The target was a eukaryotic V-type proton ATPase subunit.

Target sequence: MNVEIIRNTLYRSYLEDFYKFCKRLGGKTAEVMSEILAFEADRRAIIITINSFDTELSKDDRAKLYPRCGKLYPEGLVGLSKADDYDQVKQVCEYYSDYRALFEGSGLQPGEKALEDKFLEYEVKLNVLSFLHQFHFGVFYAFIKLKEQEMRNIIWIAECISQRHRAKIDNYIPIL

Starting minibinder: SISKKQQIALYKYIFKNLKPMYENFGLEEEYEEFEKEFEELIKNGDVKGAGKVLLEMIMIMRNLL

Predicted structure:
């Protein structure tokens, strides 16, 4: 019922808060971290929009789920909120030179492997891998990946929240 | 590169944000033990050690998720 809304709201809150922290941190490092988080925000907005086409989620409700710390905010997000199909999402992203290539050759099935490969290619373009050789970026990136895994497992997390005392008992079972 | 002060600020932010996950798994005591170790390492200027504590905490959560 509300699991997808809860998941996206929690992830939006995380991204926006972490983005604000990185901006306050200052300097070149903060600029790089902020750009990585901004891309994560826009990737989520694009995926939320594409996945909503076959659902009863209203355009107004769709827009409430968008993280507001990416390059698409605010005009690109308005365009995404009004999009009726995949081609309109592509049109919105074409106004953003960094994102135009994401949809090249990805018209087969939205959100599939092709689009995921393009997202990965863009992350490499942001030089994330070159920054992972610096230990503090390794910690930063590991935390981002943990939060992504948390979001994917929202049903399991919701179960753990409702059974927090039982989870403590279950920890006597080895996870080796 | 990033200053020692900025690294400490980043690590403290991440440490604080791991708390809800540990509470969700009923691991509050383990979090508190990590906190003692983390704060001692920061106090002693061992920023790399503090980062290793964070990586261990992250890997524990990833294994439970």
């Amino acid at each position: 019922m509300n699991v997808e809304i809860i998941r996206n709201t929690l992830y939006r809150s995380y991204l926006e808060d972490f983005y604000k922290f990185c901006k306050r941190l200052g300097g070149k490092t903060a600029e790089v971290m902020s750009e990585i988080l901004a891309f994560e925000a826009d990737r989520r907005a694009i995926i939320i929009t594409i996945n909503s086409f076959d659902t009863e989620l209203s355009k107004d409700d769709r827009a409430k789920l968008y993280p507001r710390c990416g390059k698409l905010y605010p005009e690109g997000l308005v365009g995404l909120s009004k999009a009726d199909d995949y081609d309109q999402v592509k049109q919105v992203c074409e106004y953003y030179s960094d994102y135009r290539a994401l949809f090249e050759g990805s018209g087969l099935q939205p959100g599939e492997k092709a689009l995921e490969d393009k997202f990965l290619e863009y992350e490499v373009k942001l030089n994330v891998l070159s920054f992972l050789h610096q230990f503090h970026f390794g910690v930063f990136y590991a935390f981002i990946k943990l939060k992504e895994q948390e979001m994917r497992n929202i049903i399991w997390i919701a179960e753990c929240i409702s059974q927090r005392h039982r989870a403590k008992i279950d920890n006597y079972i080895p996870i080796l | 590169s990033i200053s020692k002060k900025q690294q400490i600020a980043l690590y403290k932010y991440i440490f604080k944000n791991l708390k809800p996950m540990y509470e969700n798994f009923g691991l509050e005591e383990e979090y508190e033990e990590f906190e003692k170790e983390f704060e001692e390492l920061i106090k002693n200027g061992d920023v790399k050690g503090a980062g290793k504590v964070l990586l261990e905490m992250i890997m524990i959560m990833r294994n439970l998720l």

All structures and binding outcomes here were predicted computationally, and none was measured in an experiment.

The first mutant, R62Q in the binder's third helix, was predicted to strengthen binding. Gln62 lost arginine's side-chain hydrogen bond to target Gln149 but kept the backbone bond and the packing against target Leu146. Binder Leu65 gained contact with Leu146, perhaps compensating, while binder Ile2 left target Thr29. This mutant became the parent, the design on which further replacements were made.

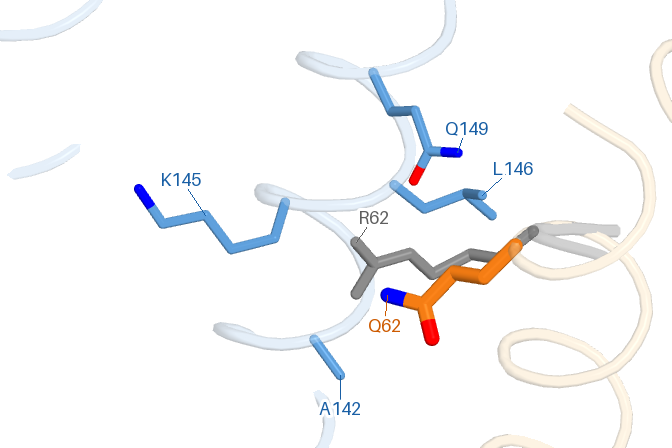
R62Q beside target Leu146 and Gln149, with the old side chain gray, the new one orange and target residues blue. In every panel, a dashed line is a polar contact in that particular model; the discussion ignores those that don't recur across predictions.

E39N, in the second helix, was predicted to be strongly deleterious and was dropped. Neither side chain made lasting contact with the target, and binder Ile2 regained target Thr29, so the contacts did not explain the loss.

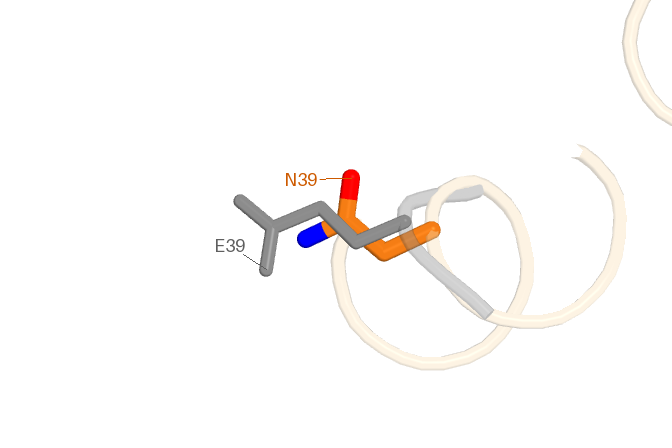
E39N, with no target residue near enough to draw.

I2M in the N-terminal loop and A9L in the first helix together gave a predicted gain. Ile2 had packed only against target His136, whereas the longer, flexible Met2 also reached Thr29, Ala30 and Met33 and made a backbone hydrogen bond to His136. Ala9 had grazed target Phe21 and Leu25, and Leu9 settled against Leu25. Either replacement could have helped by burying more nonpolar surface, and both entered the parent.

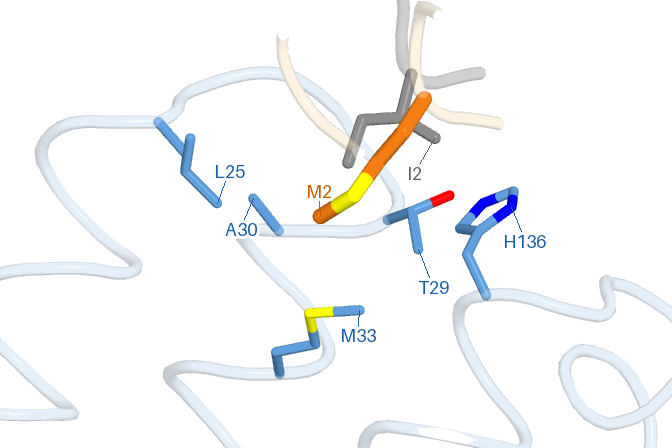
I2M among target Leu25, Thr29, Ala30, Met33 and His136.

I58F, in the third helix, was predicted to weaken binding greatly. Ile58 had rested against target Ala142, Phe143 and Leu146, but Phe58 kept only Ala142. Binder Asn17 also lost Phe143, and binder Ser1 and Met2 lost their backbone hydrogen bonds to target Thr29 and His136. The ring was probably too bulky and shifted the whole binder. The parent kept Ile58.

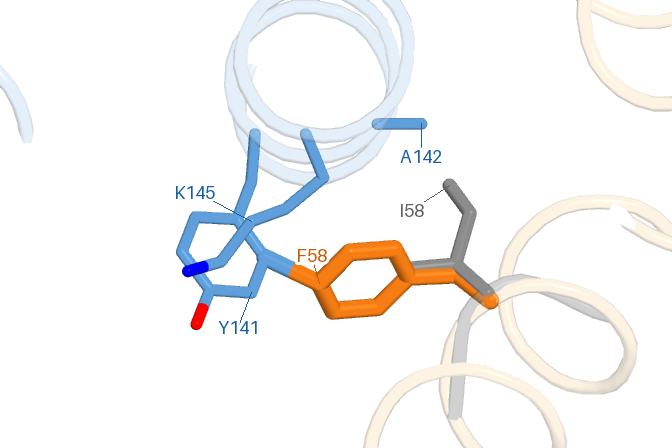
I58F near target Tyr141, Ala142 and Lys145, with the old binder laid onto the new pose.

A large predicted loss followed Q6E in the first helix. Gln6 had packed against target Leu25 and hydrogen-bonded to the backbone of Leu25 and Gly26, while the mutant could not be placed reliably. Glutamate has a similar shape but lacks the amide's hydrogen-bond donor, and its charge would probably sit poorly against backbone carbonyls. Gln6 stayed.

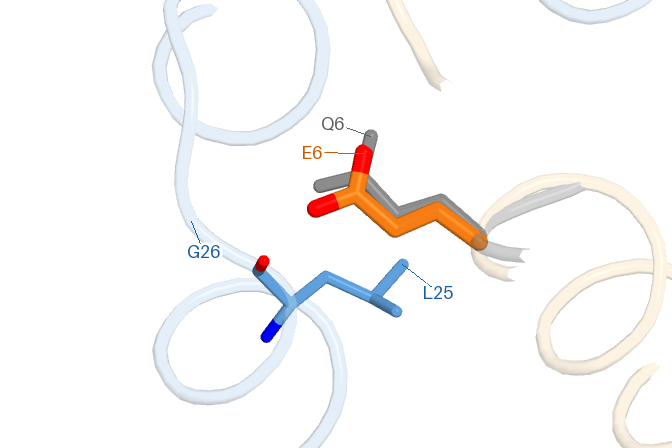
Q6E beside target Leu25 and Gly26, with the mutant laid onto the parent's pose.

The mutant combining M2I with the first-helix replacements L10Y and Y13E was predicted to destabilize the complex severely and was discarded. Its pose was uncertain. In the parent, Leu10 lay against target Phe18, Phe21 and Met33, while binder Tyr13 packed against both rings and hydrogen-bonded to target Asp17 and the Phe18 backbone. Tyr10 may have crowded this patch, Glu13 may have repelled Asp17, and Ile2 probably gave up methionine's reach, but these effects could not be separated.

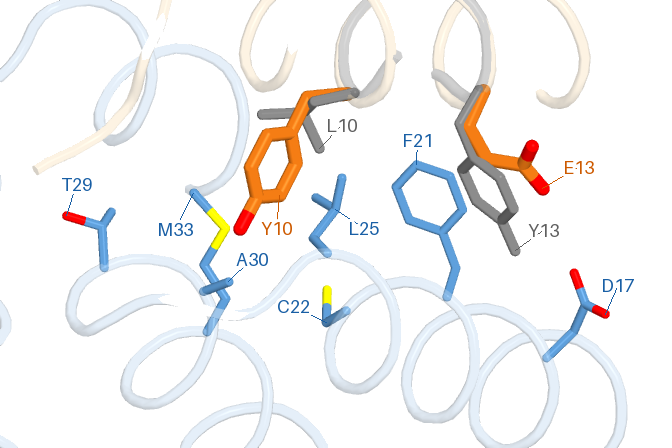
L10Y and Y13E, overlaid on the parent's pose, near target Asp17, Phe21 and Met33.

M2H was predicted to be highly deleterious, and the parent retained Met2. His2 held none of methionine's contacts with target Thr29, Ala30, Met33 and His136. Binder Ser1 also lost its bond to Thr29, and binder Lys48 and Leu55 came away from target Phe135. A rigid, polar ring apparently fitted poorly where a flexible, nonpolar chain had lain.

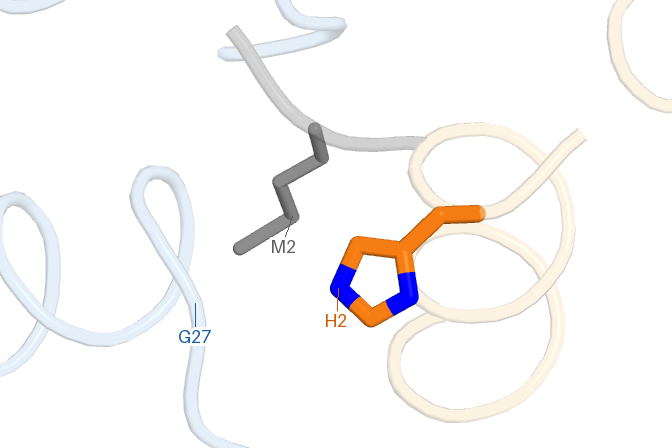
M2H near target Gly27, with the old binder laid onto the new pose.

Pairing K48M with L54F in the third helix produced a large predicted loss, so neither was kept. Lys48 had lain against target Phe135 and binder Leu54 against target Val139, but the mutant had no dependable pose. Crowding by Phe54 was plausible, although neither replacement was tested alone.

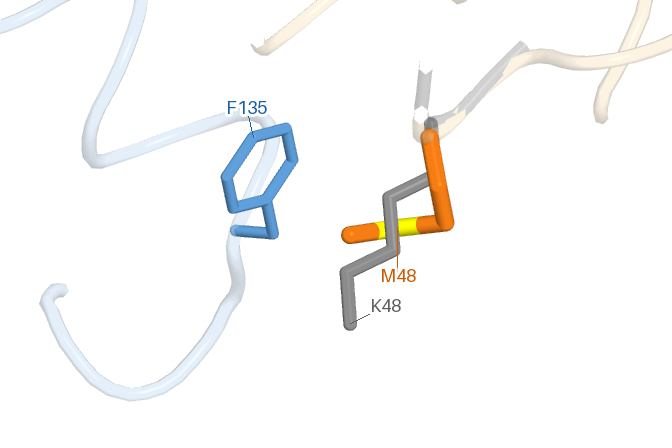
K48M beside target Phe135, overlaid on the parent's pose.

M21I, in the first helix, was predicted to weaken binding sharply. Met21 had stretched across target Leu146, Lys147 and Glu150, and with isoleucine the binder's placement became uncertain. The shorter, β-branched side chain probably could not span the leucine and the aliphatic stems of the two charged residues. The parent was unchanged.

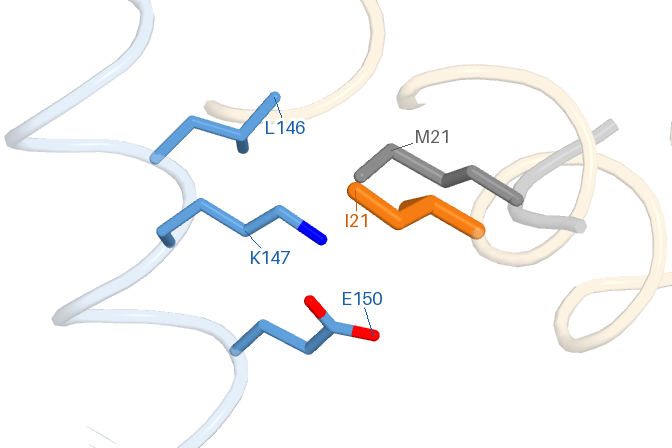
M21I with target Leu146, Lys147 and Glu150.

E29K and E39N in the second helix, with N63A in the third, were predicted to stabilize the complex, and all three joined the parent. None of these positions touched the target steadily before or after, although binder Met2 gained contact with target Leu25. Altered surface charge or alanine's preference for helices may have helped, but the contacts offered little explanation. E39N alone had been a large predicted loss, so its effect appeared to depend on the surrounding sequence.

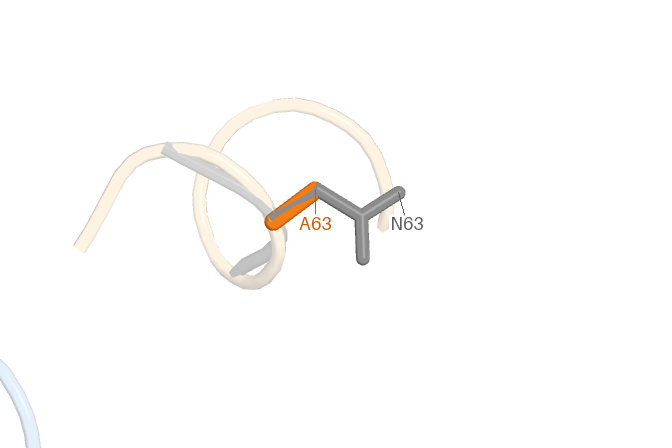
N63A, with the old binder laid onto the new pose and no target residue close enough to show.

Y11Q in the first helix and L65N at the C-terminus were together predicted to be strongly deleterious. Tyr11 had packed against target His136 and Val139. Binder Leu65 had covered target Leu146, Gln149 and Glu150, with a backbone hydrogen bond to Asn153. The mutant could not be positioned with confidence, possibly because both amides offered less nonpolar surface, and it was set aside.

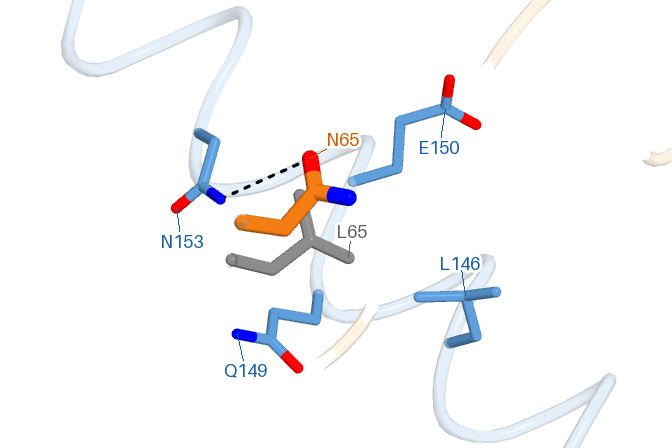
L65N with target Leu146, Gln149, Glu150 and Asn153.

Combining L10M and N17F in the first helix with I58P in the third was predicted to destabilize the complex greatly. In the parent, Leu10 met target Phe18 and Met33, while binder Asn17 and Ile58 shared target Phe143. No reliable pose emerged for the mutant. Proline probably disrupted the third helix, though the other replacements could have contributed, and none was carried forward.

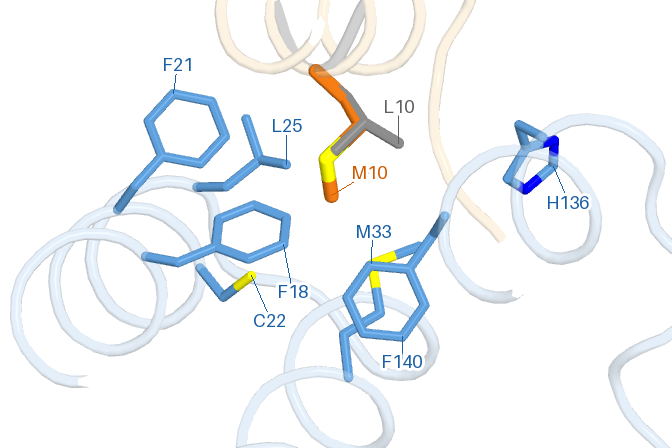
L10M, overlaid on the parent's pose, among target residues including Phe18, Met33 and Phe140.

E23A in the first helix with L55H in the third was predicted to be neutral, leaving the parent as it was. Position 23 had no lasting target contact in either form. Leu55 had packed against target Phe135 and Val139, whereas His55 only brushed Val139. That packing may have been dispensable, unless Ala23 offset its loss.

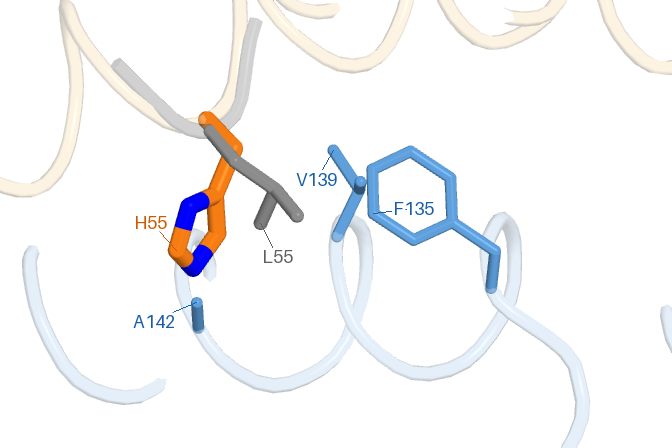
L55H near target Phe135, Val139 and Ala142.

L9V was predicted to weaken binding and was not adopted. Val9 kept leucine's contact with target Leu25 and added Phe21, but binder Tyr13 lost its hydrogen bond to target Asp17. That loss, or valine's lower helix propensity, may have outweighed the new packing.

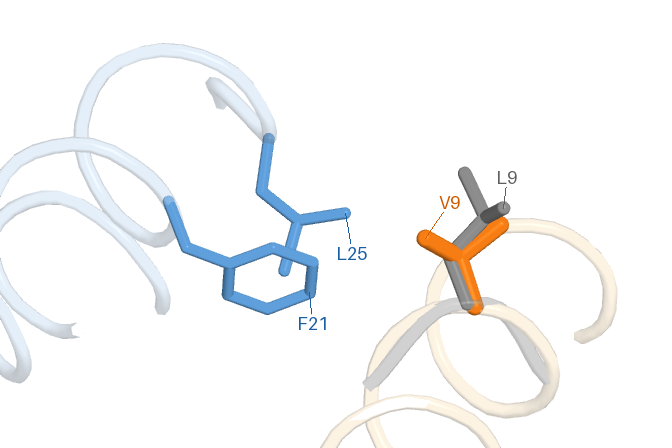
L9V beside target Phe21 and Leu25.

For Y11H and Y13D with the third-helix replacement K52R, the prediction was a large loss. The parent's contacts, from Tyr11 to target His136 and Val139, from Tyr13 to target Asp17, Phe18 and Phe21, and from Lys52 to target Phe135, gave way to an uncertain pose. As with Y13E, an acid near Asp17 was a plausible cause that was never isolated. All three replacements were dropped.

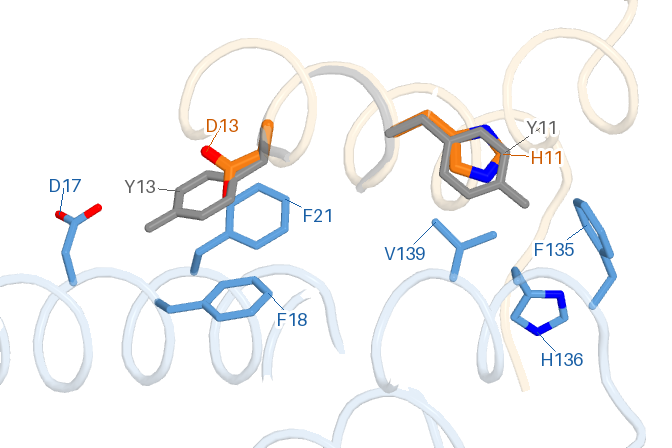
Y13D and Y11H, overlaid on the parent's pose, near target Asp17, Phe18, His136 and Val139.

L54W with L65V was predicted to weaken binding severely and was rejected. Leu54 had contacted target Val139, and binder Leu65 the target surface around Gln149, but the mutant could not be placed reliably. Tryptophan may have been too large for its site, valine too short, or both.

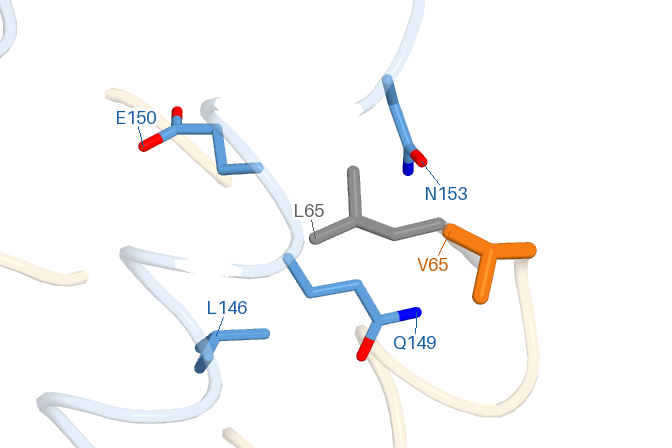
L65V, overlaid on the parent's pose, near target Leu146, Gln149, Glu150 and Asn153.

The best design overall carried I2M, A9L, E29K, E39N, R62Q and N63A, a large predicted gain over the start.

Final sequence: SMSKKQQILLYKYIFKNLKPMYENFGLEKEYEEFEKEFNELIKNGDVKGAGKVLLEMIMIMQALL

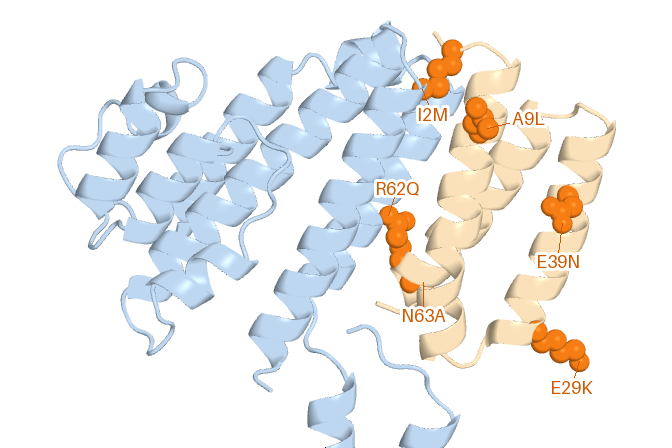
The final complex, with the target pale blue, the binder pale orange and side chains that differ from the start as orange spheres.

The predictions favored a mostly nonpolar face formed by the binder's first and third helices and its two ends. Around target Phe18, Leu25, Met33 and His136, they favored flexible Met2, leucines at 9 and 10, and aromatic Tyr11. Binder Gln6 supplied a neutral amide for the target backbone, and Tyr13 a ring and hydroxyl for target Phe18, Phe21 and Asp17. Along target Val139 to Glu150, they favored long, unbranched Met21 and aliphatic Leu54, Ile58 and Leu65. Single replacements supported the preferences at binder positions 2, 6, 9, 21 and 58, and glutamine over arginine at 62, while the others rested on combined mutants. Position 55 appeared more tolerant.

The predictions disfavored histidine at 2, an acid at 6, β-branching at 9 or 21 and an aromatic ring at 58. Less certainly, they also disfavored acids at 13, larger rings at 10 or 54, smaller side chains at 11 or 65, and proline within the third helix.